# Reading mutations in a nanobody against a Morganella morganii regulator

The target is a helix-turn-helix transcriptional regulator from Morganella morganii.

Target sequence: MKLKDSELNARIGNKIKEIRTTLDMTEDQLAWEVGASVKDISQYESGIMPIPVDTFFLISRVLNVSVIELLSDYFSNSGSEHTLTH

Starting nanobody, numbered sequentially along the chain: EVQLVESGGGLVQPGGSLRLSCAASGRTSSTHQYGWFRQAPGKGRELVASIRVYTGSTYYPDSVEGRFTISRDNAKRMVYLQMNSLRAEDTAVYYCAALVKLPSGGFERYWGQGTQVTVSS

Folding the sequences together gives this model.
């Protein structure tokens, strides 16, 4: 089985929110640091809107994590969503 | 290479008003946005207003929405924060900040020295 784009966006957004809140960083602080609007950050974290690639890399730098870590929930669960034939 | 100098802080009674000023100098042409942050003793810095240079779009967190207004004077390279209906919890050092677009992509952040605002009866 394959993840839908909306499910991918939701997993990435949730991971961003998890790491951001662990750092005690508010949405508006993250938005400031990456030059985005607070509305955009909120939509990225909820999975409503895909994150532009350049913004995604800026987020990883601001949160001090790799893009691989931001994708970790997707890759960790990909077997359950991939069409892996027998 | 952007310098920011704040002024206008002081002591004010609850319900009073203050206007903070920030003089921007240096290579300001690549500035993406300006903001005002505040820091109360023992707390981290909190964004209280921002303004996008090209669009003029503003942002305020709920704690100050309707009471604080950020504005700019492009000709004078000034950024202002009008603070109305001040409360004791607004007591903090207020910092002007600039987010400057780098040619390589990304941003560089600059801070002013801060100006003290004290709201006390």
């Amino acid at each position: 089985m394959k993840l839908k784009d909306s499910e991918l966006n939701a997993r990435i957004g949730n991971k961003i929110k998890e790491i951001r809140t662990t750092l005690d960083m508010t949405e508006d602080q993250l938005a400031w640091e990456v030059g985005a609007s607070v509305k955009d950050i909120s939509q990225y974290e909820s999975g409503i809107m895909p994150i532009p690639v350049d913004t995604f890399f800026l987020i990883s730098r601001v949160l001090n994590v790799s893009v691989i870590e931001l994708l970790s929930d997707y890759f960790s669960n990909s077997g359950s969503e991939h069409t892996l034939t027998h | 290479e952007v310098q920011l100098v704040e002024s206008g802080g002081g002591l004010v009674q609850p319900g009073g008003s203050l206007r903070l000023s920030c003089a921007a100098s240096g290579r300001t042409s690549s500035t993406h946005q300006y903001g005002w942050f505040r820091q109360a003793p023992g707390k981290g810095r909190e964004l209280v207003a921002s303004i996008r240079v090209y669009t003029g779009s503003t942002y305020y967190p709920d704690s100050v929405e309707g009471r604080f207004t950020i504005s700019r004077d492009n000709a004078k390279r000034m950024v202002y924060l009008q603070m109305n209906s001040l409360r004791a919890e607004d007591t903090a050092v207020y910092y002007c900040a600039a987010l400057v677009k780098l040619p390589s992509g990304g941003f560089e952040r600059y801070w002013g020295q801060g100006t003290q605002v004290t709201v006390s009866s």

All structures and outcomes here are computed rather than measured, so real binding may differ.

## 1. Positions 35 and 106

The first candidate puts tyrosine in place of both Gly35 (CDR1) and Gly106 (CDR3) of the binder. Its predicted affinity is far lower than that of the incumbent, the best design so far. The glycines only graze the target's Trp32 and Leu58, respectively, and with tyrosines the binder has no reliable pose. One ring may simply not fit, but this pair cannot tell us which.

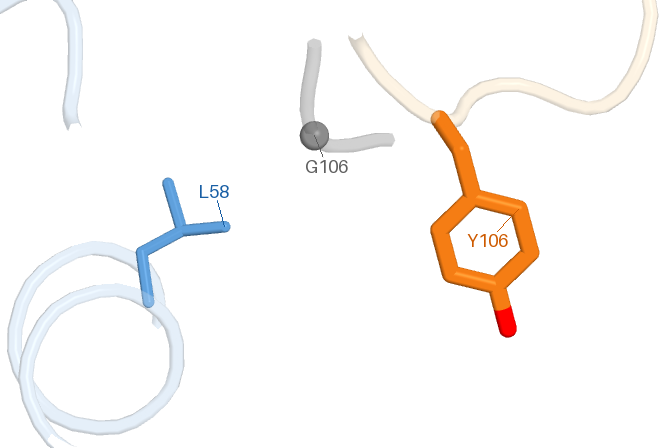
Tyrosine in place of Gly106 near target Leu58, overlaid on the earlier pose, with the old side chain gray, the new one orange and target residues blue. Dashes in these pictures mark polar contacts in a single prediction; a bond that most other predictions lack is treated as absent in the text.

## 2. Positions 59 and 109

Here we examine phenylalanine in place of Tyr59 (CDR2) and tyrosine in place of Arg109 (CDR3). Predicted binding is greatly diminished. In the incumbent, Tyr59 hydrogen-bonds to the target's Asp28 and rests against Asp28 and Val38, while Arg109 forms a salt bridge with the target's Glu33. The mutations remove a hydroxyl and a positive charge, and no dependable pose emerges. Either could be responsible.

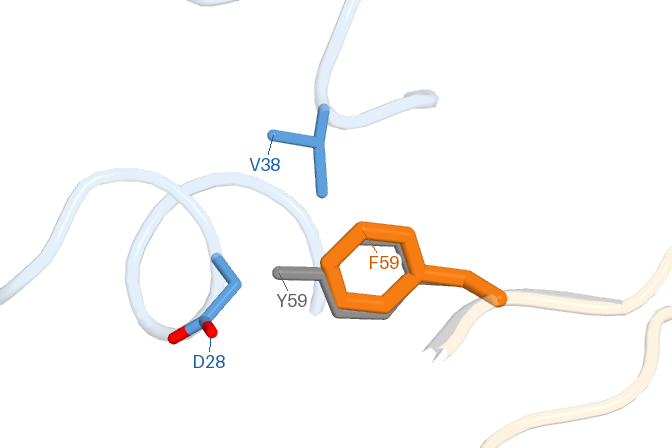
Phenylalanine in place of Tyr59, overlaid on the earlier pose, with target Asp28 and Val38.

## 3. Position 109

With threonine in place of Arg109, the design is predicted to rank far above the incumbent as a binder. The salt bridge to the target's Glu33 goes, and Thr109 instead hydrogen-bonds to and packs against the target's Trp32. Framework Leu47 loses its own contact with that tryptophan. My reading is that a short polar side chain fitted against Trp32 is worth more than a flexible, probably exposed ion pair. This candidate becomes the incumbent.

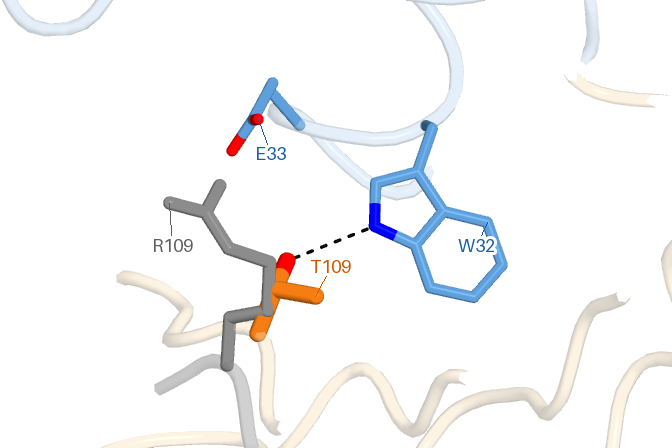
Threonine in place of Arg109, with target Trp32 and Glu33.

## 4. Position 104

Glycine in place of Ser104, in CDR3, appears neutral for predicted binding. The serine only brushes the target's Arg61, and the glycine makes no lasting contact, so there seems to be little to lose. Ser104 stays.

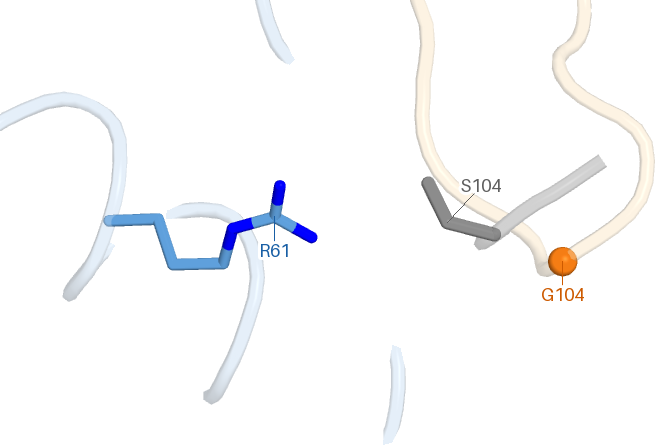
Glycine in place of Ser104, with target Arg61.

## 5. Position 35

Binding with valine in place of the binder's Gly35 is predicted to be much weaker. Glycine sits just within reach of the target's Trp32, whereas the valine variant cannot be placed with confidence. As a lone mutation, this is informative: the glycine probably leaves room that the tryptophan, or the nanobody's own fold, needs. Crowding here could also account for candidate 1.

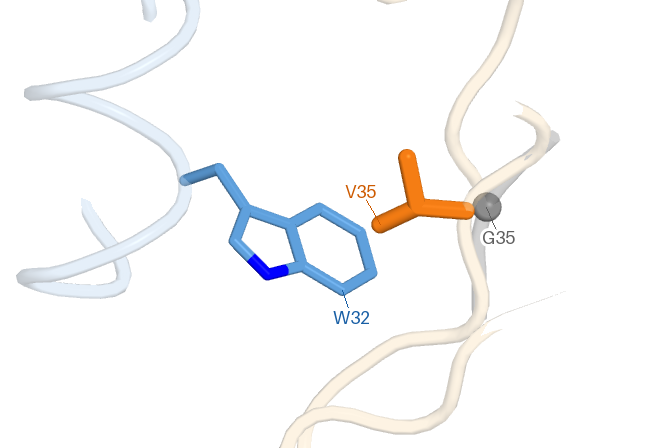
Valine in place of binder Gly35, overlaid on the earlier pose, with target Trp32.

## 6. Positions 35 and 106

Here's what isoleucine in place of the binder's Gly35 and alanine in place of Gly106 do: they sharply lower predicted affinity. The binder docks differently. Ile35 meets the target's Leu23 instead of Trp32, and Ala106 skims Glu18, where the glycine lay near Leu58 and Arg61. Given the valine result, I suspect bulk at position 35, though alanine is not tested alone.

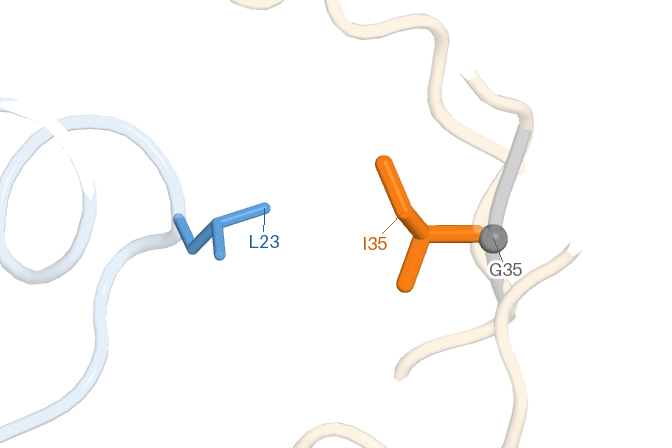
Isoleucine in place of Gly35, with target Leu23 and the old binder overlaid on the new pose.

## 7. Positions 33 and 109

Next comes leucine in place of Gln33 (CDR1), with tyrosine in place of Thr109. Modelled affinity is far below the incumbent's. Both original residues lie against the target's Trp32, Thr109 with a hydrogen bond, and the variant has no trustworthy pose. Tyr109 also features in candidate 2, which hints that it is too large, but each time a second mutation confounds it.

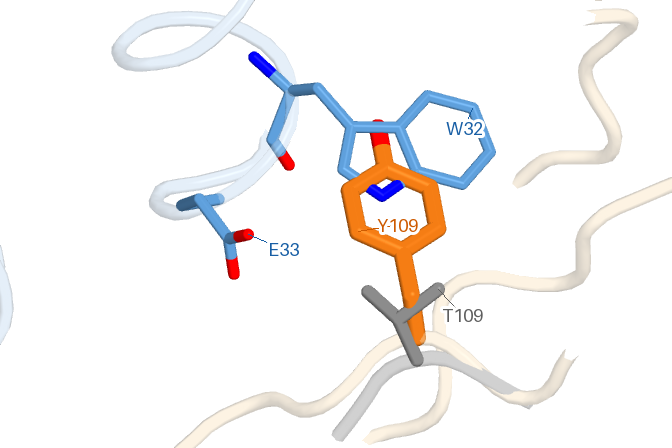
Tyrosine in place of Thr109, overlaid on the earlier pose, with target Trp32 and Glu33.

## 8. Position 34

This candidate tests arginine in place of Tyr34, in CDR1. Predicted binding is essentially unaffected. Either residue makes only glancing contact with the target's Trp32, which suggests the side chain points mostly away from it, unlike one added at neighboring position 35. Tyr34 is retained.

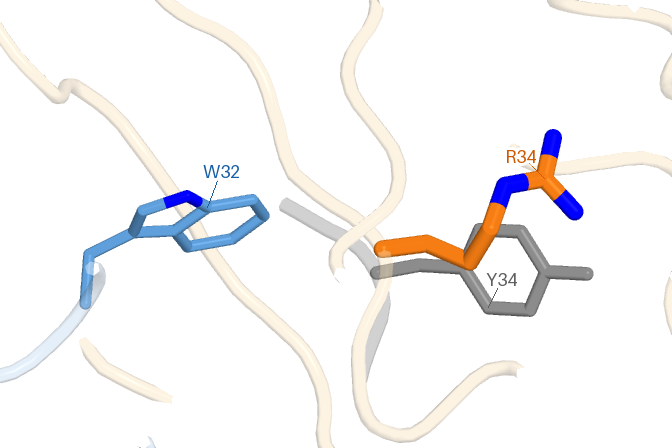
Arginine in place of Tyr34, with target Trp32.

## 9. Positions 32 and 104

With tyrosine in place of both His32 (CDR1) and Ser104, the binder's predicted affinity ranks alongside the incumbent's. Tyr32 reproduces what histidine does, lying against the target's Gly35 and hydrogen-bonding to its backbone, so either polar ring seems adequate. Tyr104 gives up serine's faint contact with the target's Arg61 and finds no other. Neither mutation is kept.

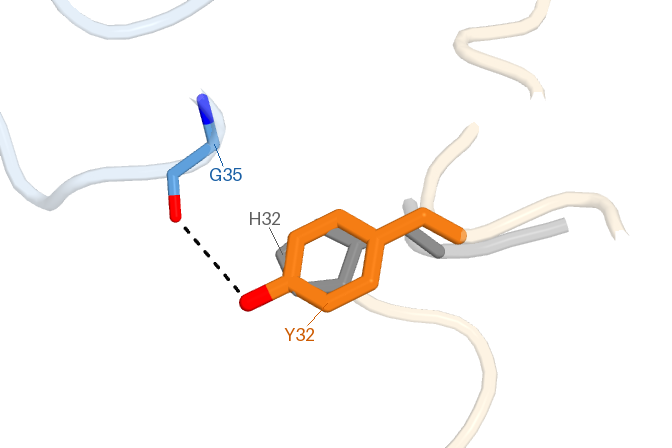
Tyrosine in place of His32, with target Gly35.

## 10. Position 99

Methionine in place of Leu99, in CDR3, appears to compromise predicted binding severely. Leucine packs against the target's Trp32, and methionine does so too while also reaching Glu33. The contacts alone don't explain the drop. Perhaps branched leucine fits the ring better than a longer, more flexible chain; in any case, touching more residues is no guarantee of improvement.

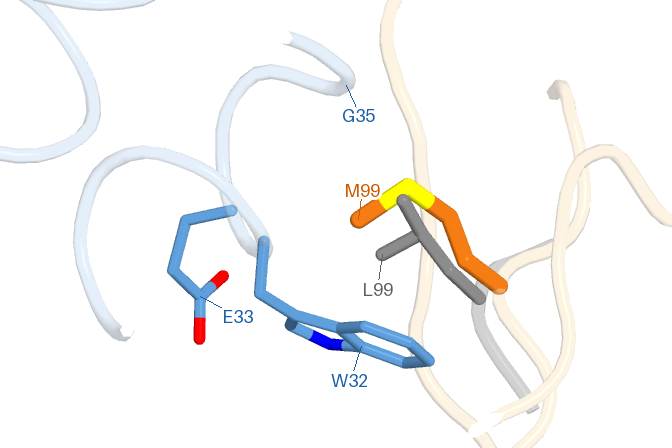
Methionine in place of Leu99, with target Trp32, Glu33 and Gly35.

## 11. Positions 54 and 106

After serine in place of Tyr54 (CDR2) and leucine in place of Gly106, binding is predicted to be stronger. Position 54 has no persistent target contact either way. Leu106, however, packs against the target's Arg61, where glycine only grazed Leu58 and Arg61. Arginine's long hydrocarbon stem is a reasonable partner for leucine, making this the likelier source of the gain, although the mutations are not separated. Both pass into the new incumbent.

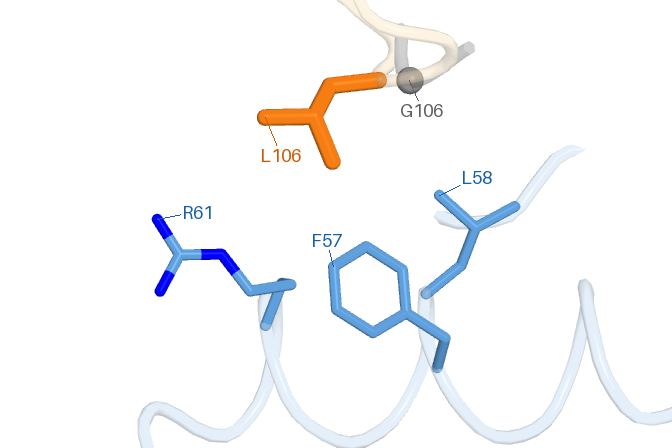
Leucine in place of Gly106, with target Phe57, Leu58 and Arg61.

## 12. Positions 106 and 107

Here's what phenylalanine in place of Leu106 and tyrosine in place of Phe107 do in CDR3: they leave expected affinity about the same. Phe106 touches the target's Leu58 as well as Arg61, and Tyr107 keeps phenylalanine's contacts with the target's Val34, Gly35 and Leu58. This largely nonpolar patch seems to accept either pair, so the incumbent stands.

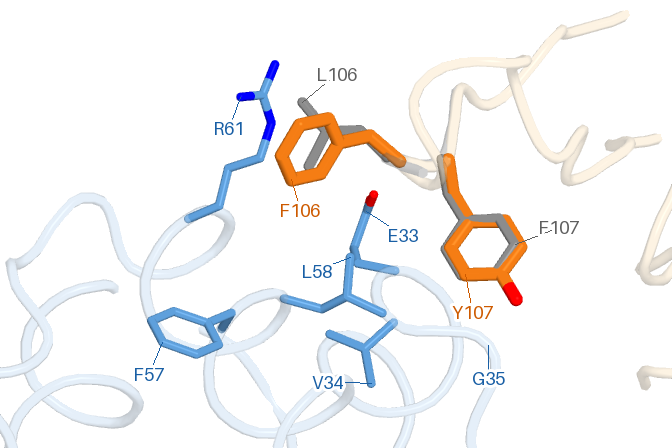
Phenylalanine in place of Leu106 and tyrosine in place of Phe107, with target Glu33, Val34, Gly35, Phe57, Leu58 and Arg61.

## 13. Position 52

With phenylalanine in place of Arg52, in CDR2, modelled affinity seems to match the incumbent's. Arginine's hydrogen bond to the backbone of the target's Gly35 gives way to ring packing against Ala36 and Ser37 in the same loop. The binder's Gln33 also loses a hydrogen bond to the backbone of target Trp32. The new packing plausibly offsets these losses, and Arg52 stays.

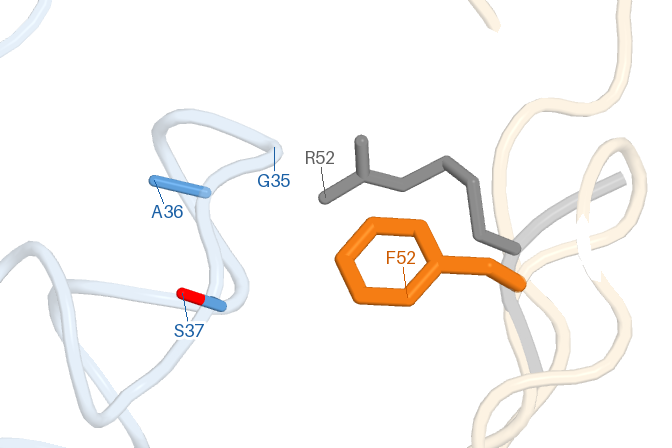
Phenylalanine in place of Arg52, with target Gly35, Ala36 and Ser37.

## 14. Position 97

Here we examine arginine in place of Ala97, at the base of CDR3. Predicted binding is heavily diminished. Alanine's methyl group sits against the target's Trp32, but Arg97 ends up against Leu23 in a different pose. A long, charged side chain probably cannot share that space with the tryptophan.

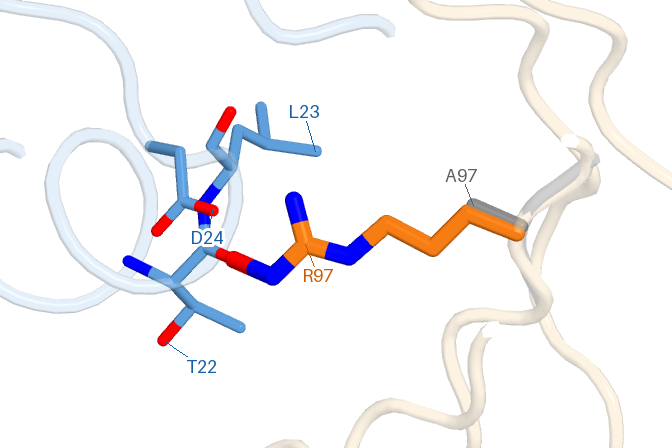
Arginine in place of Ala97, with target Thr22, Leu23 and Asp24 and the old binder overlaid on the new pose.

## 15. Positions 55 and 56

With aspartate in place of both Thr55 and Gly56, in CDR2, the design is expected to bind about as well as the incumbent. Neither position holds a contact with the target before or after, so the added charges presumably face solvent. They are not carried forward.

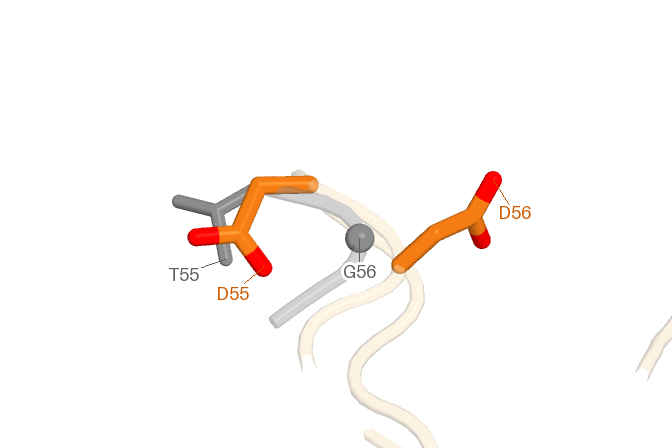
Aspartate in place of Thr55 and Gly56, with no target residue close enough to draw.

## 16. Positions 97 and 106

Phenylalanine in place of Ala97, together with aspartate in place of Leu106, appears to weaken predicted binding drastically. The pose changes: Phe97 lies against the target's Leu23 instead of Trp32, and position 106 trades its packing on Arg61 for a spot near the like-charged Glu18. The move to Leu23 echoes Arg97 and suggests crowding, but the aspartate may contribute too.

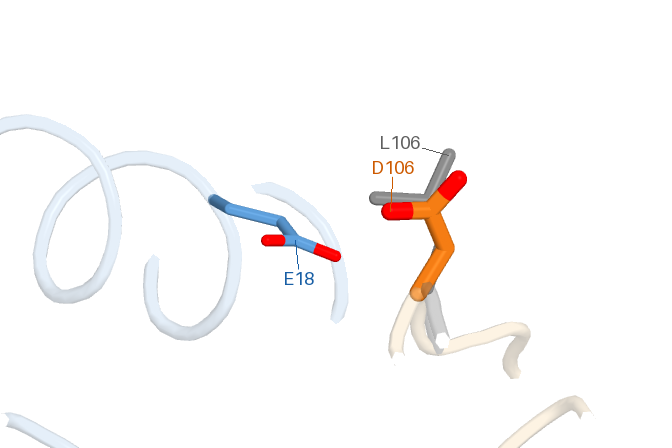
Aspartate in place of Leu106, with target Glu18 and the old binder overlaid on the new pose.

## 17. Positions 97 and 107

Binding after isoleucine in place of Ala97 and glycine in place of Phe107 is predicted to be much weaker. Ile97 still contacts the target's Trp32, while Gly107 loses all of the ring's packing against the target's Val34, Gly35 and Leu58. That vacated patch is the obvious suspect, though isoleucine could also be a strained fit.

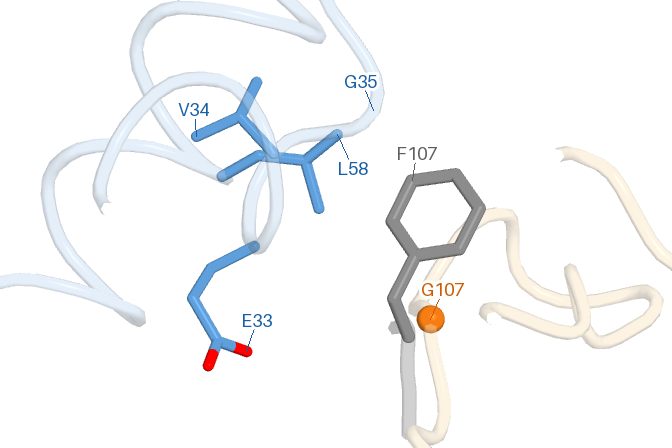
Glycine in place of Phe107, with target Glu33, Val34, Gly35 and Leu58.

## What this target wants

The best design overall is candidate 11, with threonine in place of Arg109, serine in place of Tyr54 and leucine in place of Gly106. It has a confidently modelled interface and is predicted to bind far better than the start.

Final sequence: EVQLVESGGGLVQPGGSLRLSCAASGRTSSTHQYGWFRQAPGKGRELVASIRVSTGSTYYPDSVEGRFTISRDNAKRMVYLQMNSLRAEDTAVYYCAALVKLPSGLFETYWGQGTQVTVSS

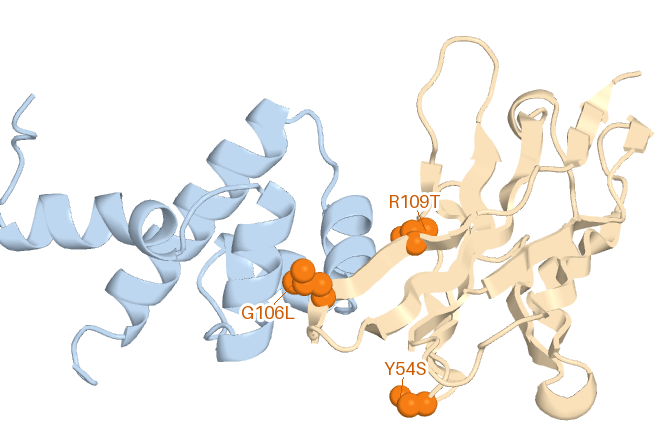
The final complex, with the target pale blue, the binder pale orange and side chains that differ from the start as orange spheres.

The predictions favor a close fit around the target's Trp32, supplied by the binder's Gln33, Phe37, Ser50, Ala97, Leu99 and Thr109. They prefer compact, hydrogen-bonding threonine to arginine at 109, leucine to methionine at 99, and keeping glycine at 35 and alanine at 97.

Nearby, they favor an aromatic ring at binder position 107 over the target's Val34, Gly35 and Leu58, and a sizeable hydrophobic residue at 106 against Arg61, although both readings rest on paired mutations. The target's Gly35 loop accepts histidine or tyrosine from binder position 32, and arginine or phenylalanine from 52. The model also retains Tyr59 and Leu47 against the target's Asp28, and a backbone hydrogen bond from Arg45 to the target's Gln29; none is tested alone.

Binder positions 34, 55, 56 and 104 look tolerant but offer no predicted gain. What the predictions discourage is stripping the ring from 107 and, above all, adding bulk at 35 or 97, where the binder appears to make room for the target's Trp32.